# A nanobody against the cyanobacterial protein CbiG

The starting design is a 124-residue nanobody that rests all three CDR loops, and some framework, against CbiG, a cobalamin biosynthesis protein from an unclassified cyanobacterium. The target sequence may be just one domain of that protein.

Target: MEMTNYPSSHQSCPFLWIGFGCRQGTDQSVFENAVEQVFTTHGLIFETVVGIATLELRKDEQGLLTFCKKYQLPLLSFSATYLQGLPVPTPSMIVGTKVGTDSVAEACAYAAALSSSPLPPMIVIPKQVYRLDGCSGVVTIAVAQGGMEVG

Starting design: QVQLQESGGGLVQAGGSLRLSCAASGRIPSLAIMGWFRQAPGKEREFVAAIIFRNNYTYDADSVKGRFAISRDNAKNTVYLQMNSLKPEDTAVYYCAAVLLDEDGNTWTVELYWGQGTQVTVSS

In silico complex, binder last:
Amino acid sequence: MEMTNYPSSHQSCPFLWIGFGCRQGTDQSVFENAVEQVFTTHGLIFETVVGIATLELRKDEQGLLTFCKKYQLPLLSFSATYLQGLPVPTPSMIVGTKVGTDSVAEACAYAAALSSSPLPPMIVIPKQVYRLDGCSGVVTIAVAQGGMEVG
Amino acid sequence: QVQLQESGGGLVQAGGSLRLSCAASGRIPSLAIMGWFRQAPGKEREFVAAIIFRNNYTYDADSVKGRFAISRDNAKNTVYLQMNSLKPEDTAVYYCAAVLLDEDGNTWTVELYWGQGTQVTVSS
Repeated sequence: MEMTNYPSSHQSCPFLWIGFGCRQGTDQSVFENAVEQVFTTHGLIFETVVGIATLELRKDEQGLLTFCKKYQLPLLSFSATYLQGLPVPTPSMIVGTKVGTDSVAEACAYAAALSSSPLPPMIVIPKQVYRLDGCSGVVTIAVAQGGMEVG
Repeated sequence: QVQLQESGGGLVQAGGSLRLSCAASGRIPSLAIMGWFRQAPGKEREFVAAIIFRNNYTYDADSVKGRFAISRDNAKNTVYLQMNSLKPEDTAVYYCAAVLLDEDGNTWTVELYWGQGTQVTVSS
């Protein structure tokens, strides 16, 4: 997968975690399509992805596992209970939003970034939902950045 | 447990160069990320550079782009920060950091480690 760097309000986000939600039985191709669409549309660089995050309930989904193995990315999983208890997000995530997050994909991406970030993380791509004609399932995707720069 | 040891700091004239080293004691998984942060007196700690072990992709903060370069010696579990064209505003304590992404049994864990820091002082 090749991607180009694209100007955005977040200005080059080098430490990326992808959070996935999905329906049971979602095909690998749906995950690949979701990543390609998001990264191409927002000018993100796939080489800066450090890992994948999802719900513990979905950690054994075959489509997701084969995706992670193909791209040699670690897969972190979080329980729904843990995600509900996440601390208040960074100020940039609080503006116009509630404490915590409305999306499993966003919560997982944020949780992974928080666990691996020397500085407070942020959601750079909020929840988006993808289906792919001819393939089974649905993917919800979000992207969080670890705290690499402080303004 | 992993311990990070920085070395190579010191006093240098503006326009000069230094090379910082960060040696890791213990096992570093293949999915680690290592990098450098710095903190000047009275300021917040800021990112300098990092390298992703999975693909050797490197990033540099805008303030040091073109002057600093991070690199890695795979055989020695060591990362380096080559600092060229040093300016007085580069004066800070430089900290090595490592994010270890490790598979423990059937789960992945994430651990963040910091070094003790090494002083870099750039005089005019």

Every structure and outcome here is computed, a plausible estimate that has not been measured. Numbering runs sequentially along each chain and follows no antibody scheme.

In CDR1, Leu31 lies against target Pro74, and Ile33 against target Phe15 and Val50. CDR2 covers the target stretch from Ile45 to Val50, where the binder's Arg54 and Asn55 hydrogen-bond to the backbone. CDR3 spreads nonpolar side chains over target Trp17, Pro74 to Leu76, and Ser115 to Pro118. Each candidate is made from the working design, the best so far, and compared with it.

## CDR1 and position 54

How is I33M/R54D expected to bind relative to the working design?

Result: Likely much more weakly. The candidate has no reliable pose, so its contacts cannot be read. The original Arg54 hydrogen-bonds to the backbone of target Val49 and leans on target Gln72 and Leu73. Aspartate is short, acidic and unable to donate that bond, which makes it a suspect, although methionine also replaces Ile33.

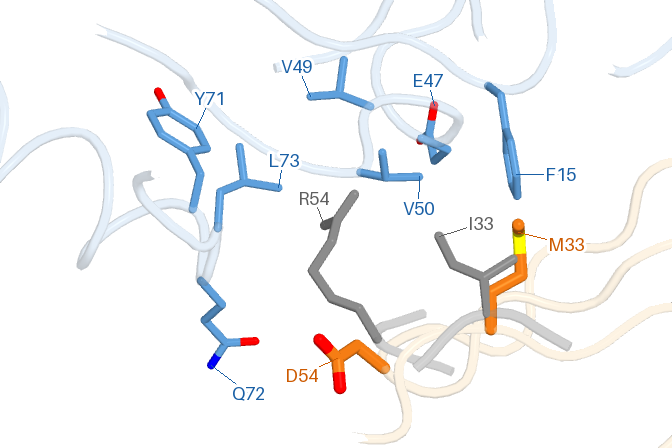
I33M/R54D laid onto the earlier design's pose near target Phe15, Val49, Val50 and Leu73, with old side chains gray, new ones orange and target residues blue. Dashes in these pictures mark polar contacts in a single prediction; only those that persist from model to model count as bonds in the text.

Is I33V/R54M better, worse or a tie?

Result: Far worse, by prediction. Again no dependable pose emerges. Methionine has much of arginine's length but no hydrogen-bond donor in its side chain, while valine offers target Phe15 and Val50 less surface than isoleucine. Either mutation could contribute.

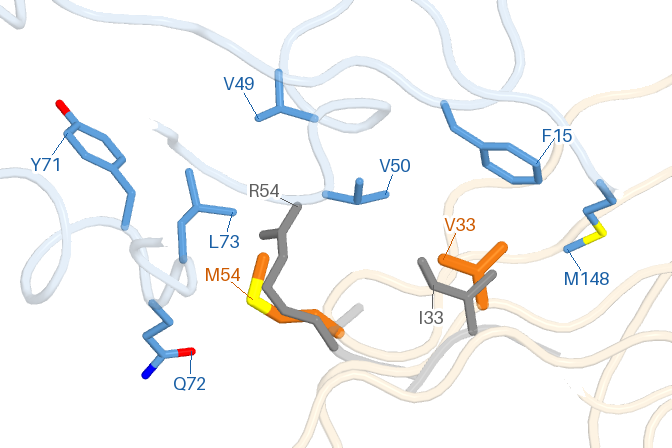
I33V/R54M with target Phe15, Val49, Val50, Gln72 and Leu73.

## CDR3 and the target's prolines

What does W108L/V110A do to binding?

Result: It is predicted to impair binding severely. Leu108 retains tryptophan's contacts with target Pro74 and Leu76, and trades Leu75 for Trp17. Ala110 keeps target Ser116 but lets go of Leu76 and Ser115. The pose shifts, and the binder's Arg54 leaves target Gln72. Shrinking both side chains plausibly leaves this surface poorly covered.

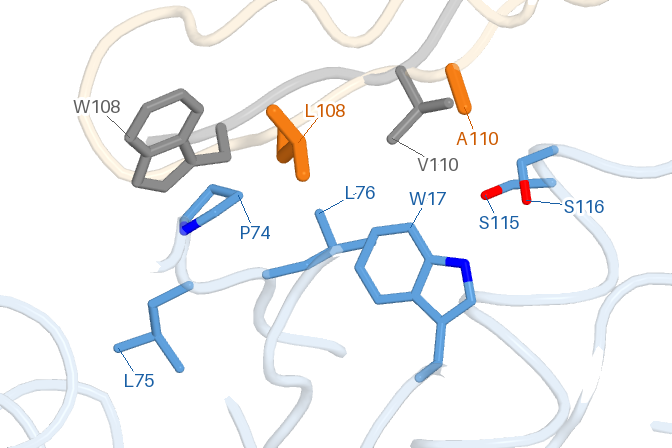
W108L/V110A with target Trp17, Pro74, Leu75, Leu76, Ser115 and Ser116.

Does L31N/L112W bind less well than the working design?

Result: Yes, less well in the prediction. Trp112 extends leucine's contact with target Pro118 to Ser116 and Ser117, but Asn31 only grazes target Pro74. A polar amide is a poor partner for a proline ring, so position 31 may be responsible, though the tryptophan is never tested alone.

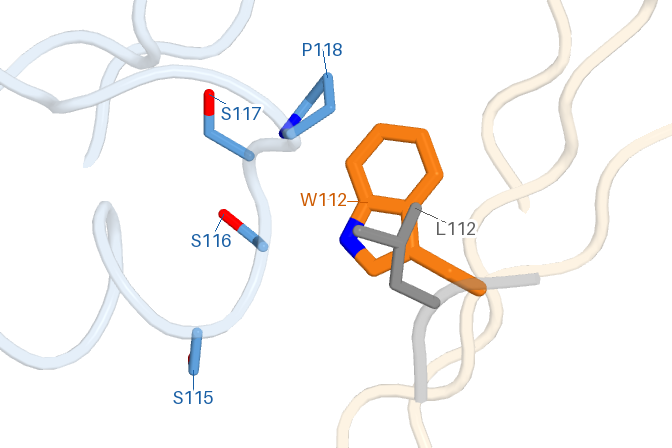
L112W with target Ser115, Ser116, Ser117 and Pro118.

## CDR2

Would R54H/Y57I make the binder better?

Result: Probably not; it looks far worse. The model cannot place this candidate with confidence. Histidine can donate a hydrogen bond but has less reach than arginine, and isoleucine removes the ring that Tyr57 lays over target Ile45, Glu47 and Thr48. The two effects cannot be separated.

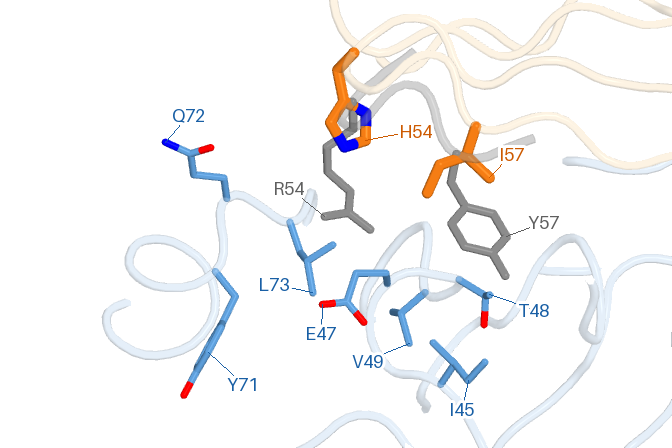
R54H/Y57I with target Ile45, Glu47, Thr48, Val49 and Leu73.

What binding should we expect from I52V/R54L?

Result: Likely greatly impaired, and the pose is too uncertain to interpret. In the working design, Ile52 sits against target Thr48 and Val50. Valine shortens it by a carbon, while leucine removes the donor at position 54, so neighbouring parts of CDR2 are disturbed together.

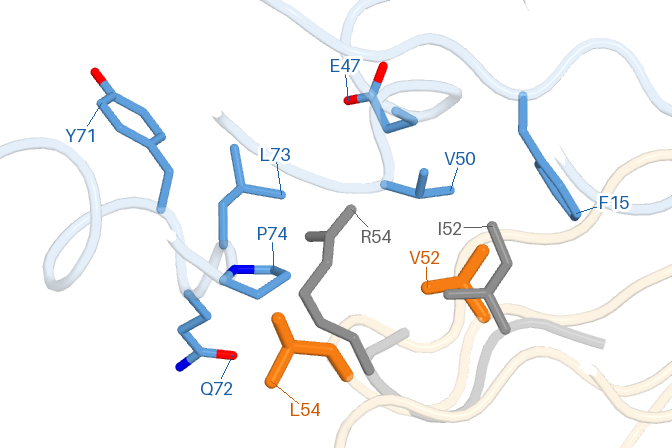
I52V/R54L with target Phe15, Glu47, Val50, Gln72 and Leu73.

Where does I52S fall: better, worse or level?

Result: About level, as computed, so the working design stays. Ser52 gives up isoleucine's hold on target Thr48 and Val50 and finds no lasting partner. CDR3, however, gains contacts: Asn106 hydrogen-bonds to target Asp60, Thr107 meets target Lys59, and Trp108 forms a backbone-to-backbone hydrogen bond with target Leu75 while releasing Leu76. These distant gains may offset the local loss.

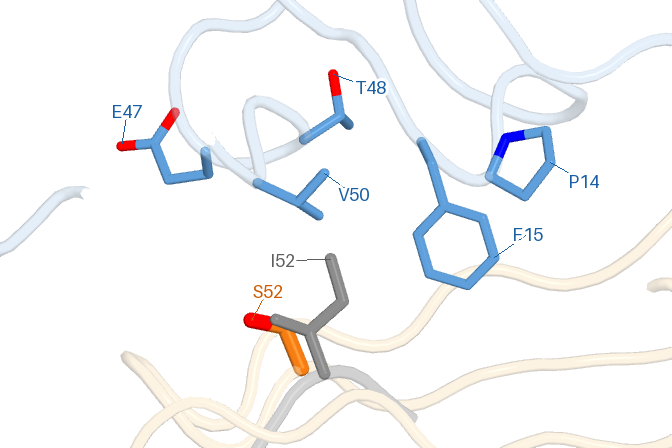
I52S with target Pro14, Phe15, Glu47, Thr48 and Val50.

How does I52V/Y59F affect binding?

Result: It is expected to weaken binding greatly. Phe59, lacking tyrosine's hydroxyl, keeps target Pro14 and adds Cys13 and Phe15. Val52 slips off target Thr48 and Val50 and makes no consistent contact. A broader footprint at one position does not guarantee a better design.

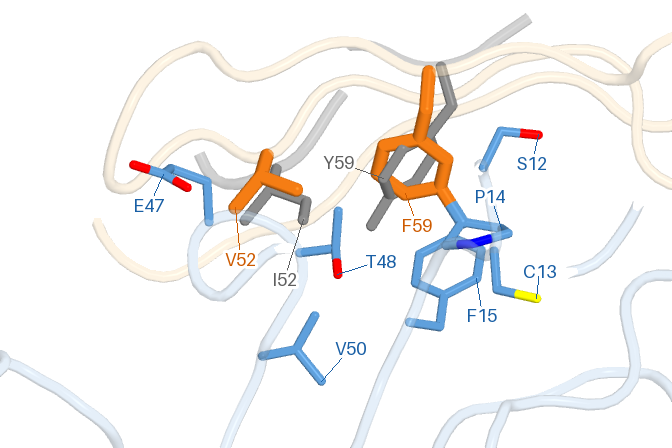
I52V/Y59F with target Cys13, Pro14, Phe15, Thr48 and Val50.

Is R54L alone a weaker binder than the working design?

Result: Yes, it is predicted to be weaker. Leu54 still touches target Gln72, but both the hydrogen bond to the Val49 backbone and the contact with Leu73 are gone. With position 54 isolated, we can infer that a nonpolar side chain does only part of arginine's job.

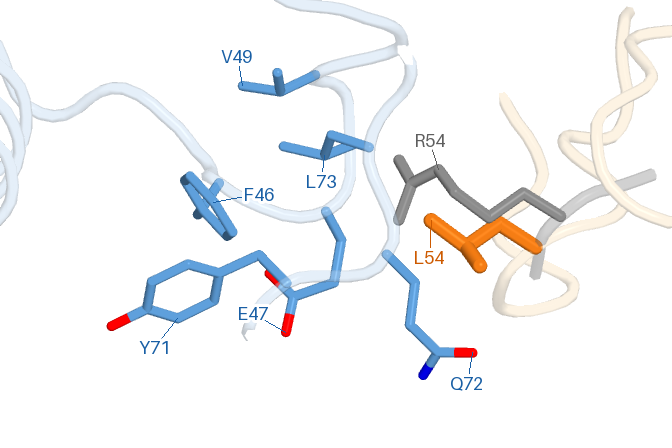
R54L with target Phe46, Val49, Tyr71, Gln72 and Leu73.

Would I52V by itself be an improvement?

Result: Probably not; the prediction is far worse. Val52 loses target Thr48 and Val50 and merely brushes Glu47, and the binder's Arg54 comes off target Gln72. This mutation could account for much of the decline in both pairs that contain it. Yet size cannot be the whole explanation, because the smaller serine is tolerated. Serine comes with new CDR3 contacts and valine does not, for reasons the contacts leave unclear.

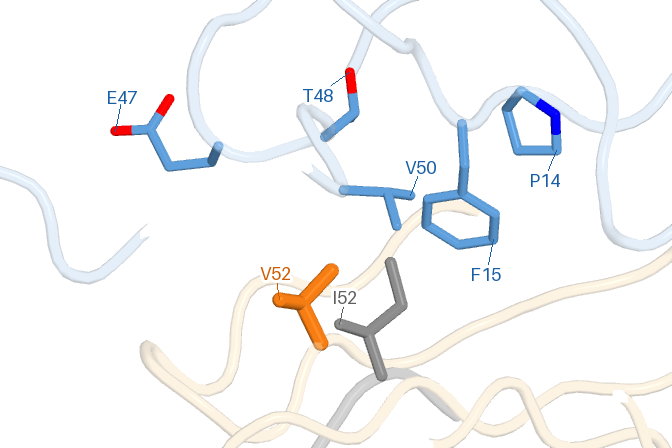
I52V with target Pro14, Phe15, Glu47, Thr48 and Val50.

## Around the target's Leu73 and Pro74

How should V99I/W108L compare with the working design?

Result: Its binding is likely impaired. The pose moves, and Ile99 meets target Phe15 and Met148 where valine met Ser116. Leu108 again trades target Leu75 for Trp17. The binder's Leu101 swaps target Trp17 for Val50, and its Val110 loses target Leu76 and Ser115. New contacts from the binder's Phe47 to target Ser12, and from its Asn55 to target Glu47, apparently do not compensate. Both candidates with Leu108 shift and decline, but neither isolates it.

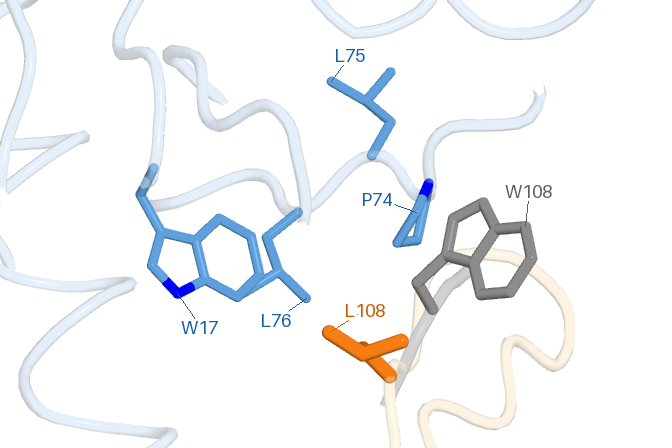
W108L with target Trp17, Pro74, Leu75 and Leu76.

Does L31D come out ahead, behind or even?

Result: Behind, in the model. Asp31 hardly reaches target Pro74, where leucine sat snugly. The pose shifts and the binder's Arg54 loses target Leu73. Together with the asparagine candidate, this suggests that a short polar side chain suits this nonpolar edge poorly.

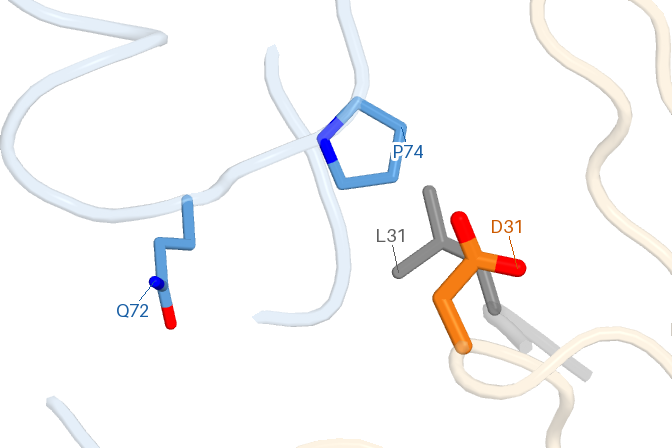
L31D with target Gln72 and Pro74.

What is the effect of R54V on binding?

Result: A large predicted loss, with no trustworthy pose. Like leucine, valine cannot give a side-chain hydrogen bond to the target's Val49 backbone. It is also shorter and branches next to the main chain, so it may be unable to keep even the Gln72 contact, which would explain the steeper drop.

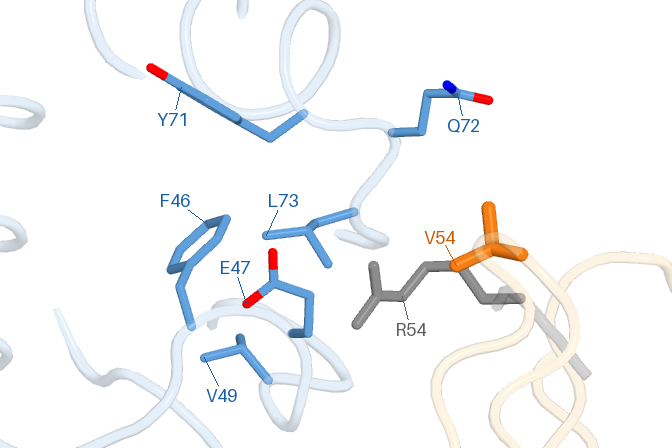
R54V with target Phe46, Val49, Tyr71, Gln72 and Leu73.

## CDR1 and its neighbouring loops

Does I33M/T107Q bind less well than the working design?

Result: No, it is predicted to bind better, and it becomes the working design. Met33 keeps target Phe15 but leaves Val50. Gln107 lightly touches target Glu56 and Ser79, where threonine had no stable partner.

The more telling changes come with a shift in pose. The binder's Phe47 reaches target Phe15, its Arg54 adds a hydrogen bond to the backbone of target Phe46, and its Leu101 moves from target Trp17 to Leu76. Meanwhile Leu31 leaves target Pro74, and Tyr57 leaves target Ile45. The new seating may be the source of the gain, but neither mutation can be credited alone. Met33 is evidently acceptable here, which strengthens the suspicion against Asp54 in the first candidate.

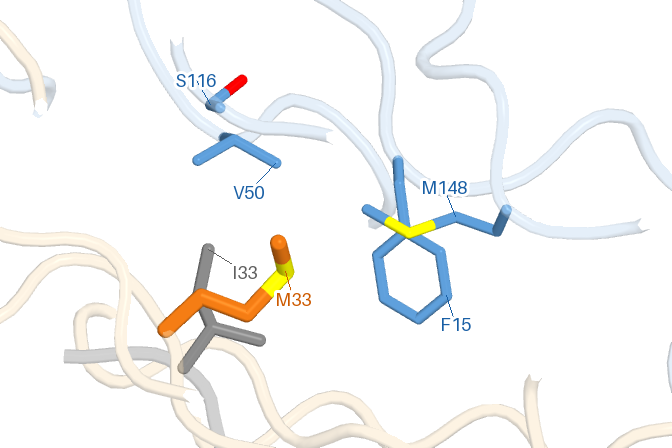
I33M with target Phe15, Val50, Ser116 and Met148.

Would A32L improve on this working design?

Result: Probably, yes. It is predicted to bind better and is carried forward alongside I33M/T107Q. Ala32 only skimmed target Val50, whereas Leu32 rests against target Trp17 and Pro74, and the binder's Met33 now reaches Val50. Leucine seems to cover the nonpolar patch that Leu31 and Leu101 vacated when the pose moved.

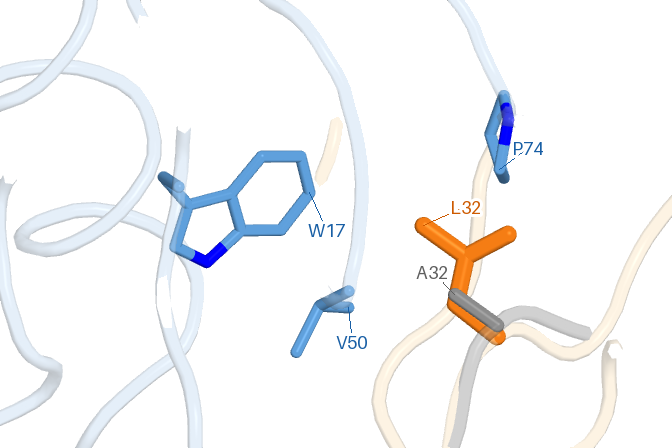
A32L with target Trp17, Val50 and Pro74.

What is the expected outcome of Y57L relative to the working design?

Result: Likely weaker binding, so Tyr57 stays. Leucine meets the same target residues, Glu47 and Thr48, and the contacts therefore do not explain the decline. Tyrosine's broad ring and hydroxyl may simply suit this partly polar surface better.

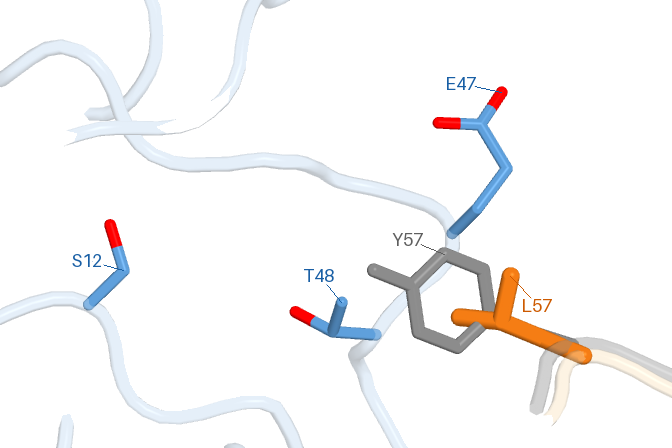
Y57L with target Ser12, Glu47 and Thr48.

## What the target wants

The best design overall carries A32L/I33M/T107Q. It is predicted to bind far better than the start, and its interface is modelled with confidence.

Final design: QVQLQESGGGLVQAGGSLRLSCAASGRIPSLLMMGWFRQAPGKEREFVAAIIFRNNYTYDADSVKGRFAISRDNAKNTVYLQMNSLKPEDTAVYYCAAVLLDEDGNQWTVELYWGQGTQVTVSS

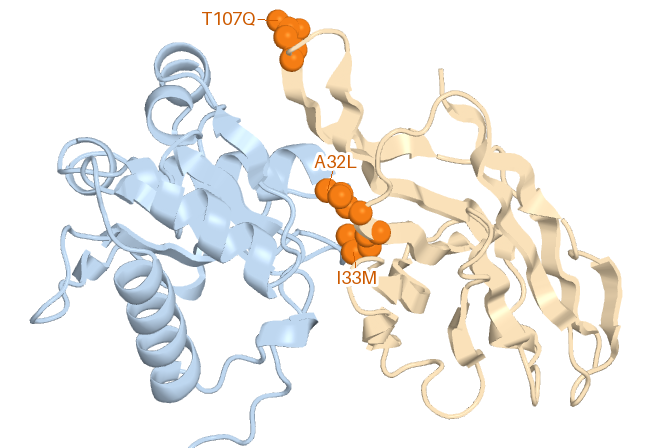
The whole final complex, with the target pale blue, the binder pale orange and side chains that differ from the start as orange spheres.

The predictions favor a long hydrogen-bond donor at binder position 54. In the final model, Arg54 bonds to the backbone of target Phe46, Val49 and Tyr71 and lies against Leu73, and every candidate that replaces it does worse. Beside it, Asn55 bonds to the backbone of target Glu47, aromatic Tyr57 covers target Glu47 and Thr48, and Ile52 meets target Thr48 and Val50.

Around that polar anchor, the predictions favor sizeable nonpolar side chains. Leu32 covers target Trp17 and Pro74, while Met33, Phe47, Ala50 and Tyr59 of the binder gather around target Phe15. On the CDR3 side, Leu101 and Val110 hold target Leu76, Val99 and Val110 meet target Ser116, and Phe37, Leu112 and Trp114 surround target Pro118.

The changes to avoid, by these predictions, are replacing Arg54, putting valine at 52 or leucine at 57, and, at least in the starting pose, placing a short polar residue at 31 or shrinking Trp108 and Val110 together. Each mutation is best judged across the whole interface, since a local gain in contact can accompany a worse design, and a shift in pose can leave a new patch to fill.